# Changes to a minibinder against the chaperone NapD

The target, NapD from Pseudomonadota (possibly a single domain of it): MNICGILVHAHPEGFAAVEQRLLAIPGVEVHGISEEGRAVVTLEEDDEDQMADSMLAIQRLEGVLSASMIYHQREDEEPTKEETMS

The starting design, a 92-residue minibinder: SPRRRRLIRRLRGLKGLPLAAAREEARSILDEVVAEARSPGDREIAAAVEQLFRGYEEIPEDDPRIRRLALRLQAKQIDYIIELLEELARRQ

Predicted starting complex, target first:
Amino acid sequence: MNICGILVHAHPEGFAAVEQRLLAIPGVEVHGISEEGRAVVTLEEDDEDQMADSMLAIQRLEGVLSASMIYHQREDEEPTKEETMS
Amino acid sequence: SPRRRRLIRRLRGLKGLPLAAAREEARSILDEVVAEARSPGDREIAAAVEQLFRGYEEIPEDDPRIRRLALRLQAKQIDYIIELLEELARRQ
């Protein structure tokens, strides 16, 4: 199990469309959005190669200016993902 | 190891700092761990601290909702680095 936190930046005017595109990616959750066009996103994947592919997909989404990983855990240190946090 | 305990203390201290100060301290920690890295385990620590510093750089000063949420993720990254340090010590 891998989870990463991602800060996504897009133009504020187009962010509703970007949010829909983000939510279409399996394992993505959107945790908060700002008026400045930023969102805190988490991505959960079982496979490291899939994690890298999904991160690249997020970076290449239409309307995304940048996406930066700000948090990464892997392995079983996520004993309950339904959790709070670990 | 006194050096490892000092590093853990510095990492934990980041959680109590304002963003600008935390970013500055994380930069200082990063420089130290990079300069001292010798083993694959040391490089794993350095990579995790680099991620921590990069994360602080991305957090906007003037976006309180995003700042608060992102700082919670930074706290998780700090805990992860501490766990890596403790794991490496056990493998010694």

The site lay mostly on NapD's strands, with binder helices 3 and 4 and their connecting loop set against them. From helix 4, Ile66, Leu69 and Leu73 covered a largely nonpolar surface that included target Gly5, Ala39, Val40, Ile70 and Tyr71. Binder Gln51 and Gln77 hydrogen-bonded to the backbone of target Met69 and His72, respectively, while Asp63 in the binder's loop reached target Ser34 and Arg38. The structures and binding outcomes here are all predictions, with no measurements behind them.

## 1. E36L

Binder Glu36, in helix 2, had no lasting contact with NapD. Introduced into the starting design, E36L produced a gain in predicted binding, and this mutant became the running best. The leucine made no stable contact either. Its good helix propensity or its packing within the binder may have helped, but the interface offered no explanation.

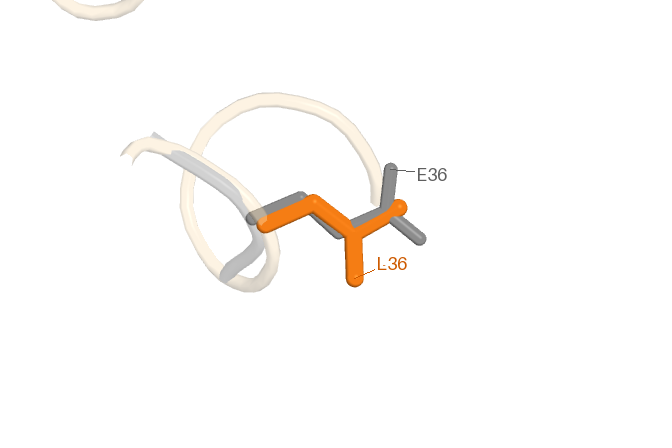
E36L, with the old binder laid onto the new pose, the old side chain gray and the new one orange; target residues, blue in the close-ups, are too distant to appear here. Throughout, dashed lines are the polar contacts of just the one model drawn; the text follows the consensus of the predictions, so the two can differ.

## 2. Q77I

Binder Gln77, in helix 4, rested against target Tyr71 in the running best. For the Q77I mutant, binding was predicted to deteriorate, so glutamine stayed. The mutant could not be placed reliably on NapD. Isoleucine is β-branched, which suits a helix less well, and it lacks the amide that had reached the target backbone in the starting design; either could have mattered.

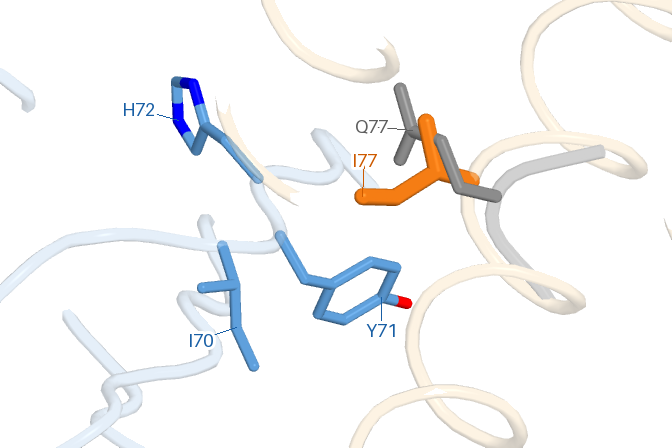
Q77I beside target Ile70, Tyr71 and His72.

## 3. D63Q

Binder Asp63, in the loop, made a hydrogen bond to target Ser34 and a salt bridge with target Arg38. The D63Q substitution sharply reduced predicted affinity and was dropped. No dependable binding mode emerged. Glutamine can still hydrogen-bond, but it is longer and uncharged, which suggests that this spot needed a short carboxylate able to engage serine and arginine together.

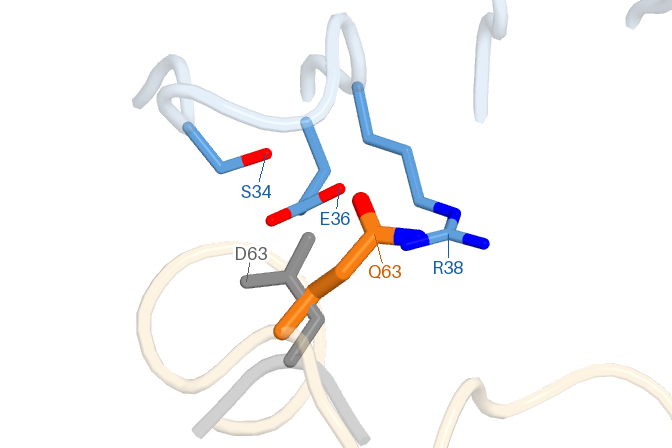
D63Q, with the mutant laid onto the earlier design's pose, beside target Ser34, Glu36 and Arg38.

## 4. E58F

Binder Glu58, in helix 3, lay against target Ser68 and Ile70 and hydrogen-bonded to the serine. Checked computationally, E58F looked like a downgrade, and the running best stood. The mutant's position on the target was uncertain. Phenylalanine gives up the bond to the serine hydroxyl, and its rigid ring may have fitted this partly polar spot poorly.

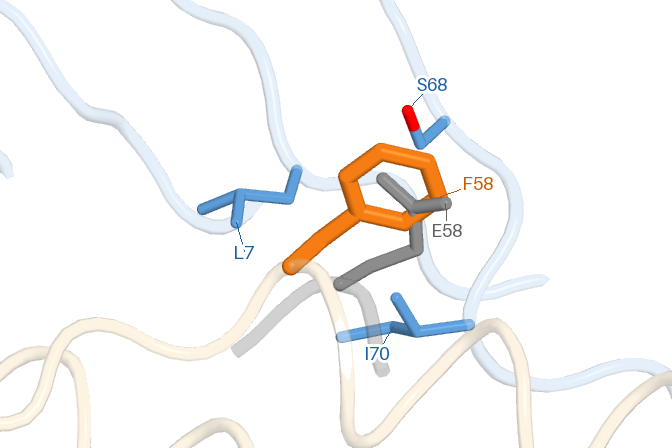
E58F with target Leu7, Ser68 and Ile70.

## 5. K76I

Binder Lys76, in helix 4, leaned on target Tyr71. Introduced into the running best, K76I produced a loss in predicted binding and was set aside. The complex was too uncertain to read contacts from. Lysine can lay its long chain along an aromatic ring while keeping its charge in water, something the shorter, branched isoleucine probably could not imitate.

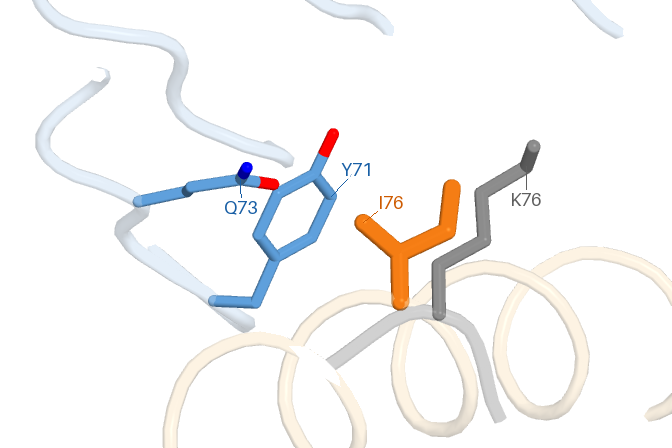
K76I near target Tyr71 and Gln73.

## 6. V49A

Binder Val49, in helix 3, did not consistently touch NapD. For the V49A mutant, binding was predicted to improve, and the change was carried forward. Alanine likewise stayed out of the interface. It favors helices more than valine does, so it may have steadied the helix that presents binder Gln51 and Glu58.

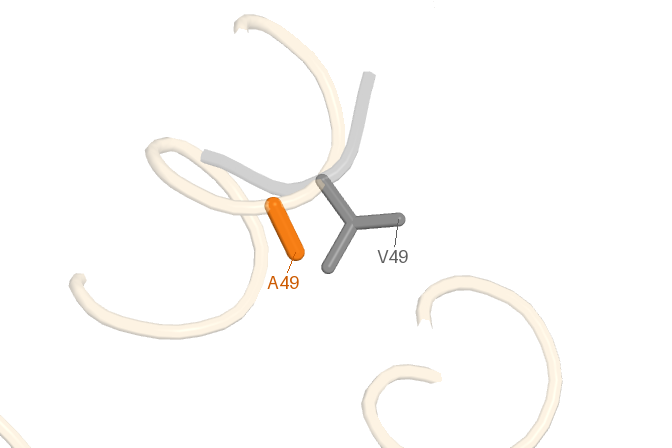
V49A, with no target residue near enough to draw.

## 7. G55A

Binder Gly55, in helix 3, only grazed target Ile70. The G55A substitution reduced computed affinity, so glycine was retained. The new methyl group did pack against Ile70, but binder Glu58 lost its contact with that residue, and binder Gln51 came away from target Tyr71 and His72. Glycine probably let the helix approach the strand closely, where even a methyl acted as a wedge.

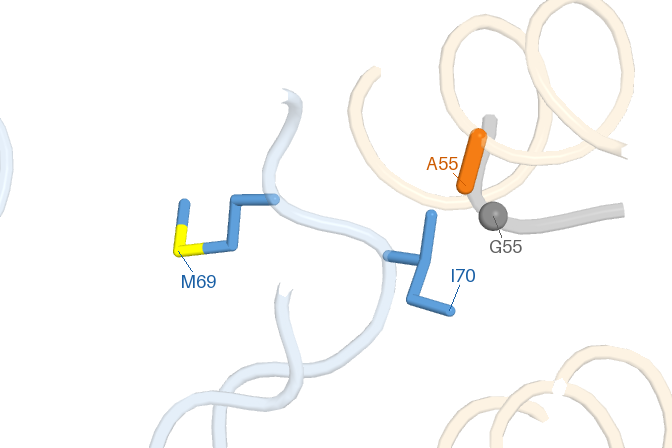
G55A opposite target Met69 and Ile70.

## 8. L88E

Binder Leu88, late in helix 4, had no persistent target contact. In the calculations, L88E looked like a major downgrade, and it was discarded. No convincing complex was obtained. Lost target contacts cannot explain this; if the leucine helped hold the binder's helices together, a charge there may have disturbed the fold.

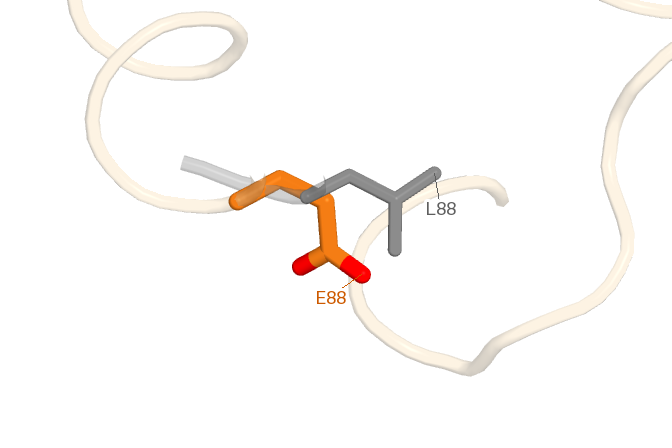
L88E, with no target residue within drawing range.

## 9. F53E, R65E and E83Q

This mutant combined F53E in helix 3 with R65E and E83Q in helix 4. Binder Arg65 had hydrogen-bonded to the backbone of target Ile33, whereas Phe53 and Glu83 had no regular partners on NapD. Introduced into the running best, the changes produced a large gain in predicted binding, and all three were kept.

Binder Glu65 merely brushed target Ile33 and Ser34, and Glu53 and Gln83 formed no lasting contacts. Elsewhere, binder Asp63 no longer sat close to the like charge of target Glu36. Less repulsion may have contributed, but the gain cannot be assigned to any single change.

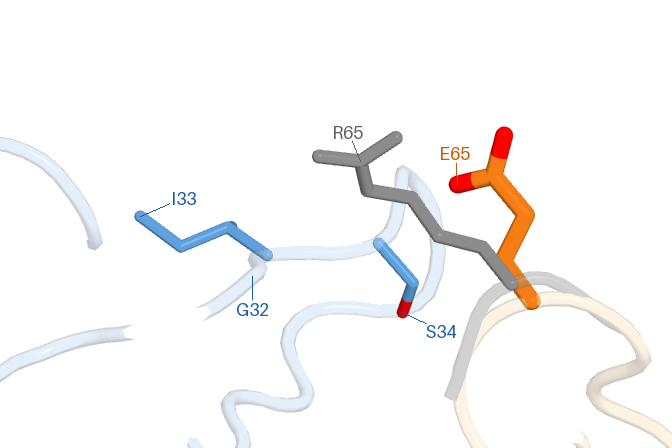
R65E alongside target Gly32, Ile33 and Ser34.

## 10. R43E

Binder Arg43, in helix 3, had no stable partner on the target. For the R43E mutant, modelled binding deteriorated, and arginine remained. The glutamate found no partner either, leaving the loss unexplained by contacts. The charge reversal might have upset electrostatics within the binder.

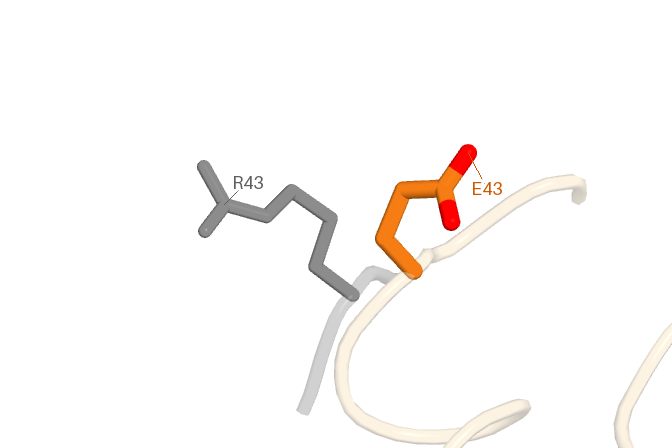
R43E, too far from the target for any of its residues to be drawn.

## 11. P18D

Binder Pro18 occupied a loop away from the interface. The P18D substitution greatly reduced predicted affinity and was not adopted. Aspartate did not engage NapD, yet the interface shifted: binder Gln74 gained a hydrogen bond to the backbone of target Ile70, while binder Gln51 lost its packing with target Tyr71 and binder Glu58 with target Ile70. Proline's rigidity may have helped position the helices from a distance.

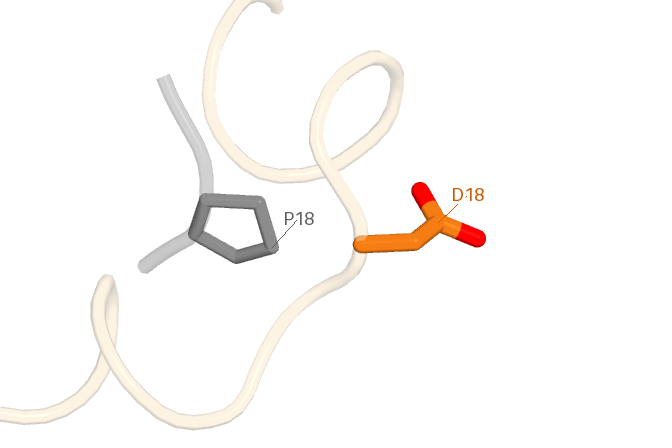
P18D, with the old binder laid onto the new pose and no target residue close enough to show.

## 12. L73S

Binder Leu73, in helix 4, nestled among target Gly5, Val40, Ile70 and Tyr71. Checked computationally, L73S looked like a severe downgrade, so leucine stayed. Serine kept only the contact with Tyr71. A small polar side chain presumably left much of this hydrophobic patch uncovered.

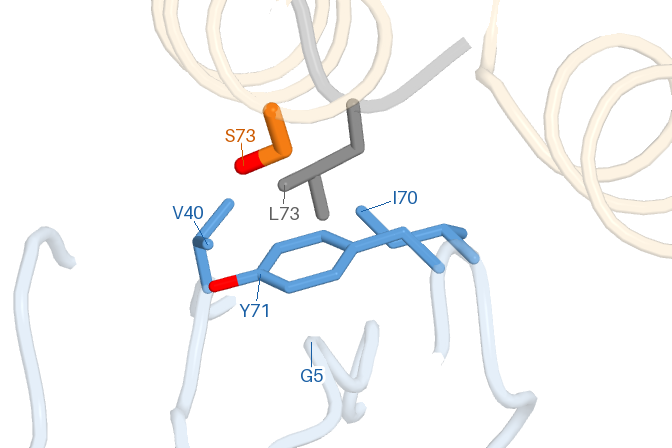
L73S among target Gly5, Val40, Ile70 and Tyr71.

## 13. L73A

L73A replaced the same binder leucine, again seated on target Gly5, Val40, Ile70 and Tyr71. Introduced into the running best, it produced a large loss in predicted binding and was rejected. This mutant had no well-defined placement. Since alanine is nonpolar and comfortable in a helix, the problem it shared with serine was probably missing bulk.

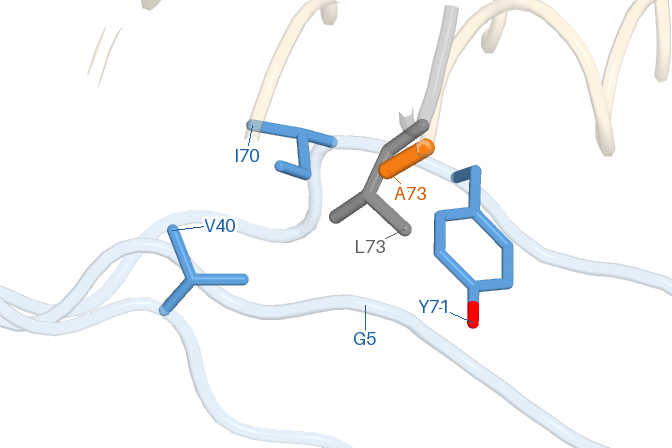
L73A with target Gly5, Val40, Ile70 and Tyr71.

## 14. I59T

Binder Ile59, in the loop after helix 3, made no sustained contact with NapD. For the I59T mutant, binding was predicted to improve, making it the running best. Threonine also stayed off the target, but binder Gln74 gained a hydrogen bond to the backbone of target Ile70. Against that, binder Asp62 lost a salt bridge with target Arg38, and binder Asp63 again approached target Glu36. The loop may have resettled favorably, although the Gln74 bond is no sure explanation, since it also appeared with P18D.

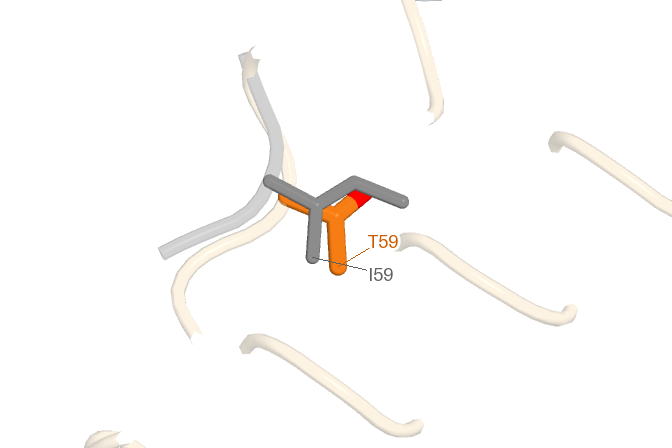
I59T, with no target residue near enough to appear.

## 15. Q74V, Q77R and E87R

Q74V, Q77R and E87R all fell in binder helix 4. Gln74 had bonded to the backbone of target Ile70, and Gln77 to that of target His72 while also touching target Tyr71; Glu87 had no steady partner on NapD. Together the substitutions strongly reduced predicted affinity, and none was kept. The bound arrangement could not be established. Losing the amides that held the target strand is a plausible cause, though the effects of the three changes cannot be separated.

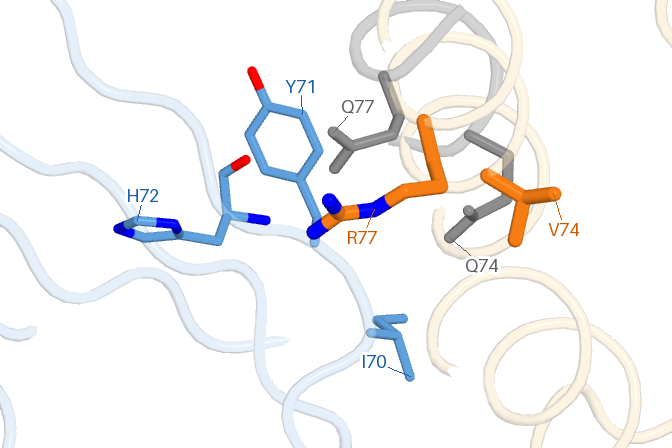
Q77R and Q74V beside target Ile70, Tyr71 and His72.

## 16. L73Y

In the running best, binder Leu73 now contacted target Ile70 and Tyr71. In the calculations, L73Y looked like a steep downgrade, and leucine was again retained. No trustworthy pose resulted. Tyrosine was probably too large or too polar for the space, which, taken with serine and alanine, points to a requirement for leucine's size and shape.

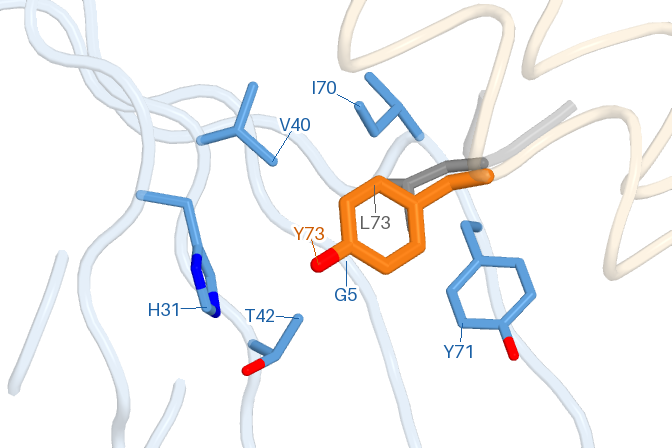
L73Y with target Gly5, His31, Val40, Thr42, Ile70 and Tyr71.

## 17. K76A

Binder Lys76, in helix 4, still lay against target Tyr71. Introduced into the running best, K76A produced a large loss in computed binding and was not carried forward. Alanine also touched Tyr71, so simply having that contact did not explain the outcome. Given that isoleucine had lost ground too, lysine's reach, its positive charge or both probably mattered.

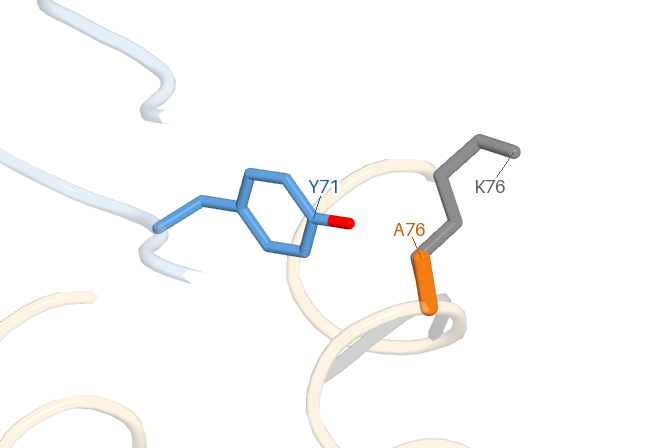
K76A next to target Tyr71.

## The final design and what NapD wants

The best design overall was mutant 14, which carried E36L, V49A, F53E, I59T, R65E and E83Q. It was predicted to bind far better than the start, with a confidently modelled interface.

Its sequence: SPRRRRLIRRLRGLKGLPLAAAREEARSILDEVVALARSPGDREIAAAAEQLERGYEETPEDDPEIRRLALRLQAKQIDYIIQLLEELARRQ

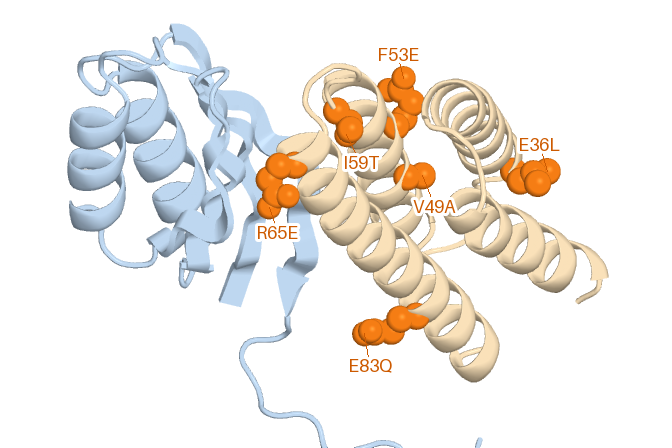
The whole final complex, with NapD pale blue, the binder pale orange and the side chains that differ from the start as orange spheres.

The predictions favored an aliphatic center on binder helix 4. Ile66 and Leu69 covered the surface around target Val40, and Leu73 met target Ile70 and Tyr71. At position 73, leucine was strongly preferred to both the smaller residues and the larger aromatic one tried.

Around that center they favored well-placed polar groups. Binder Gln51, Gln74 and Gln77 bonded to the backbone of target Met69, Ile70 and His72, respectively. The binder did best with a short acid at 63 for target Ser34 and Arg38, glutamate at 58 beside target Ser68, lysine at 76 against target Tyr71, and glycine at 55 where helix 3 passed target Ile70. Binder Pro60 rested on target Arg38, and binder Tyr80 reached target Gln73 and Arg74, although these two positions, like 51, 66 and 69, were never varied.

The predictions argued against swapping the polar contacts at 58, 76 and 77 for hydrophobic ones, neutralizing Asp63 or crowding position 55. Gains came mostly from changes outside the direct interface, yet acids at binder positions 18, 43 and 88 were costly there. What they favored was preserving the nonpolar center and its polar border while cautiously adjusting the helices and loops behind them.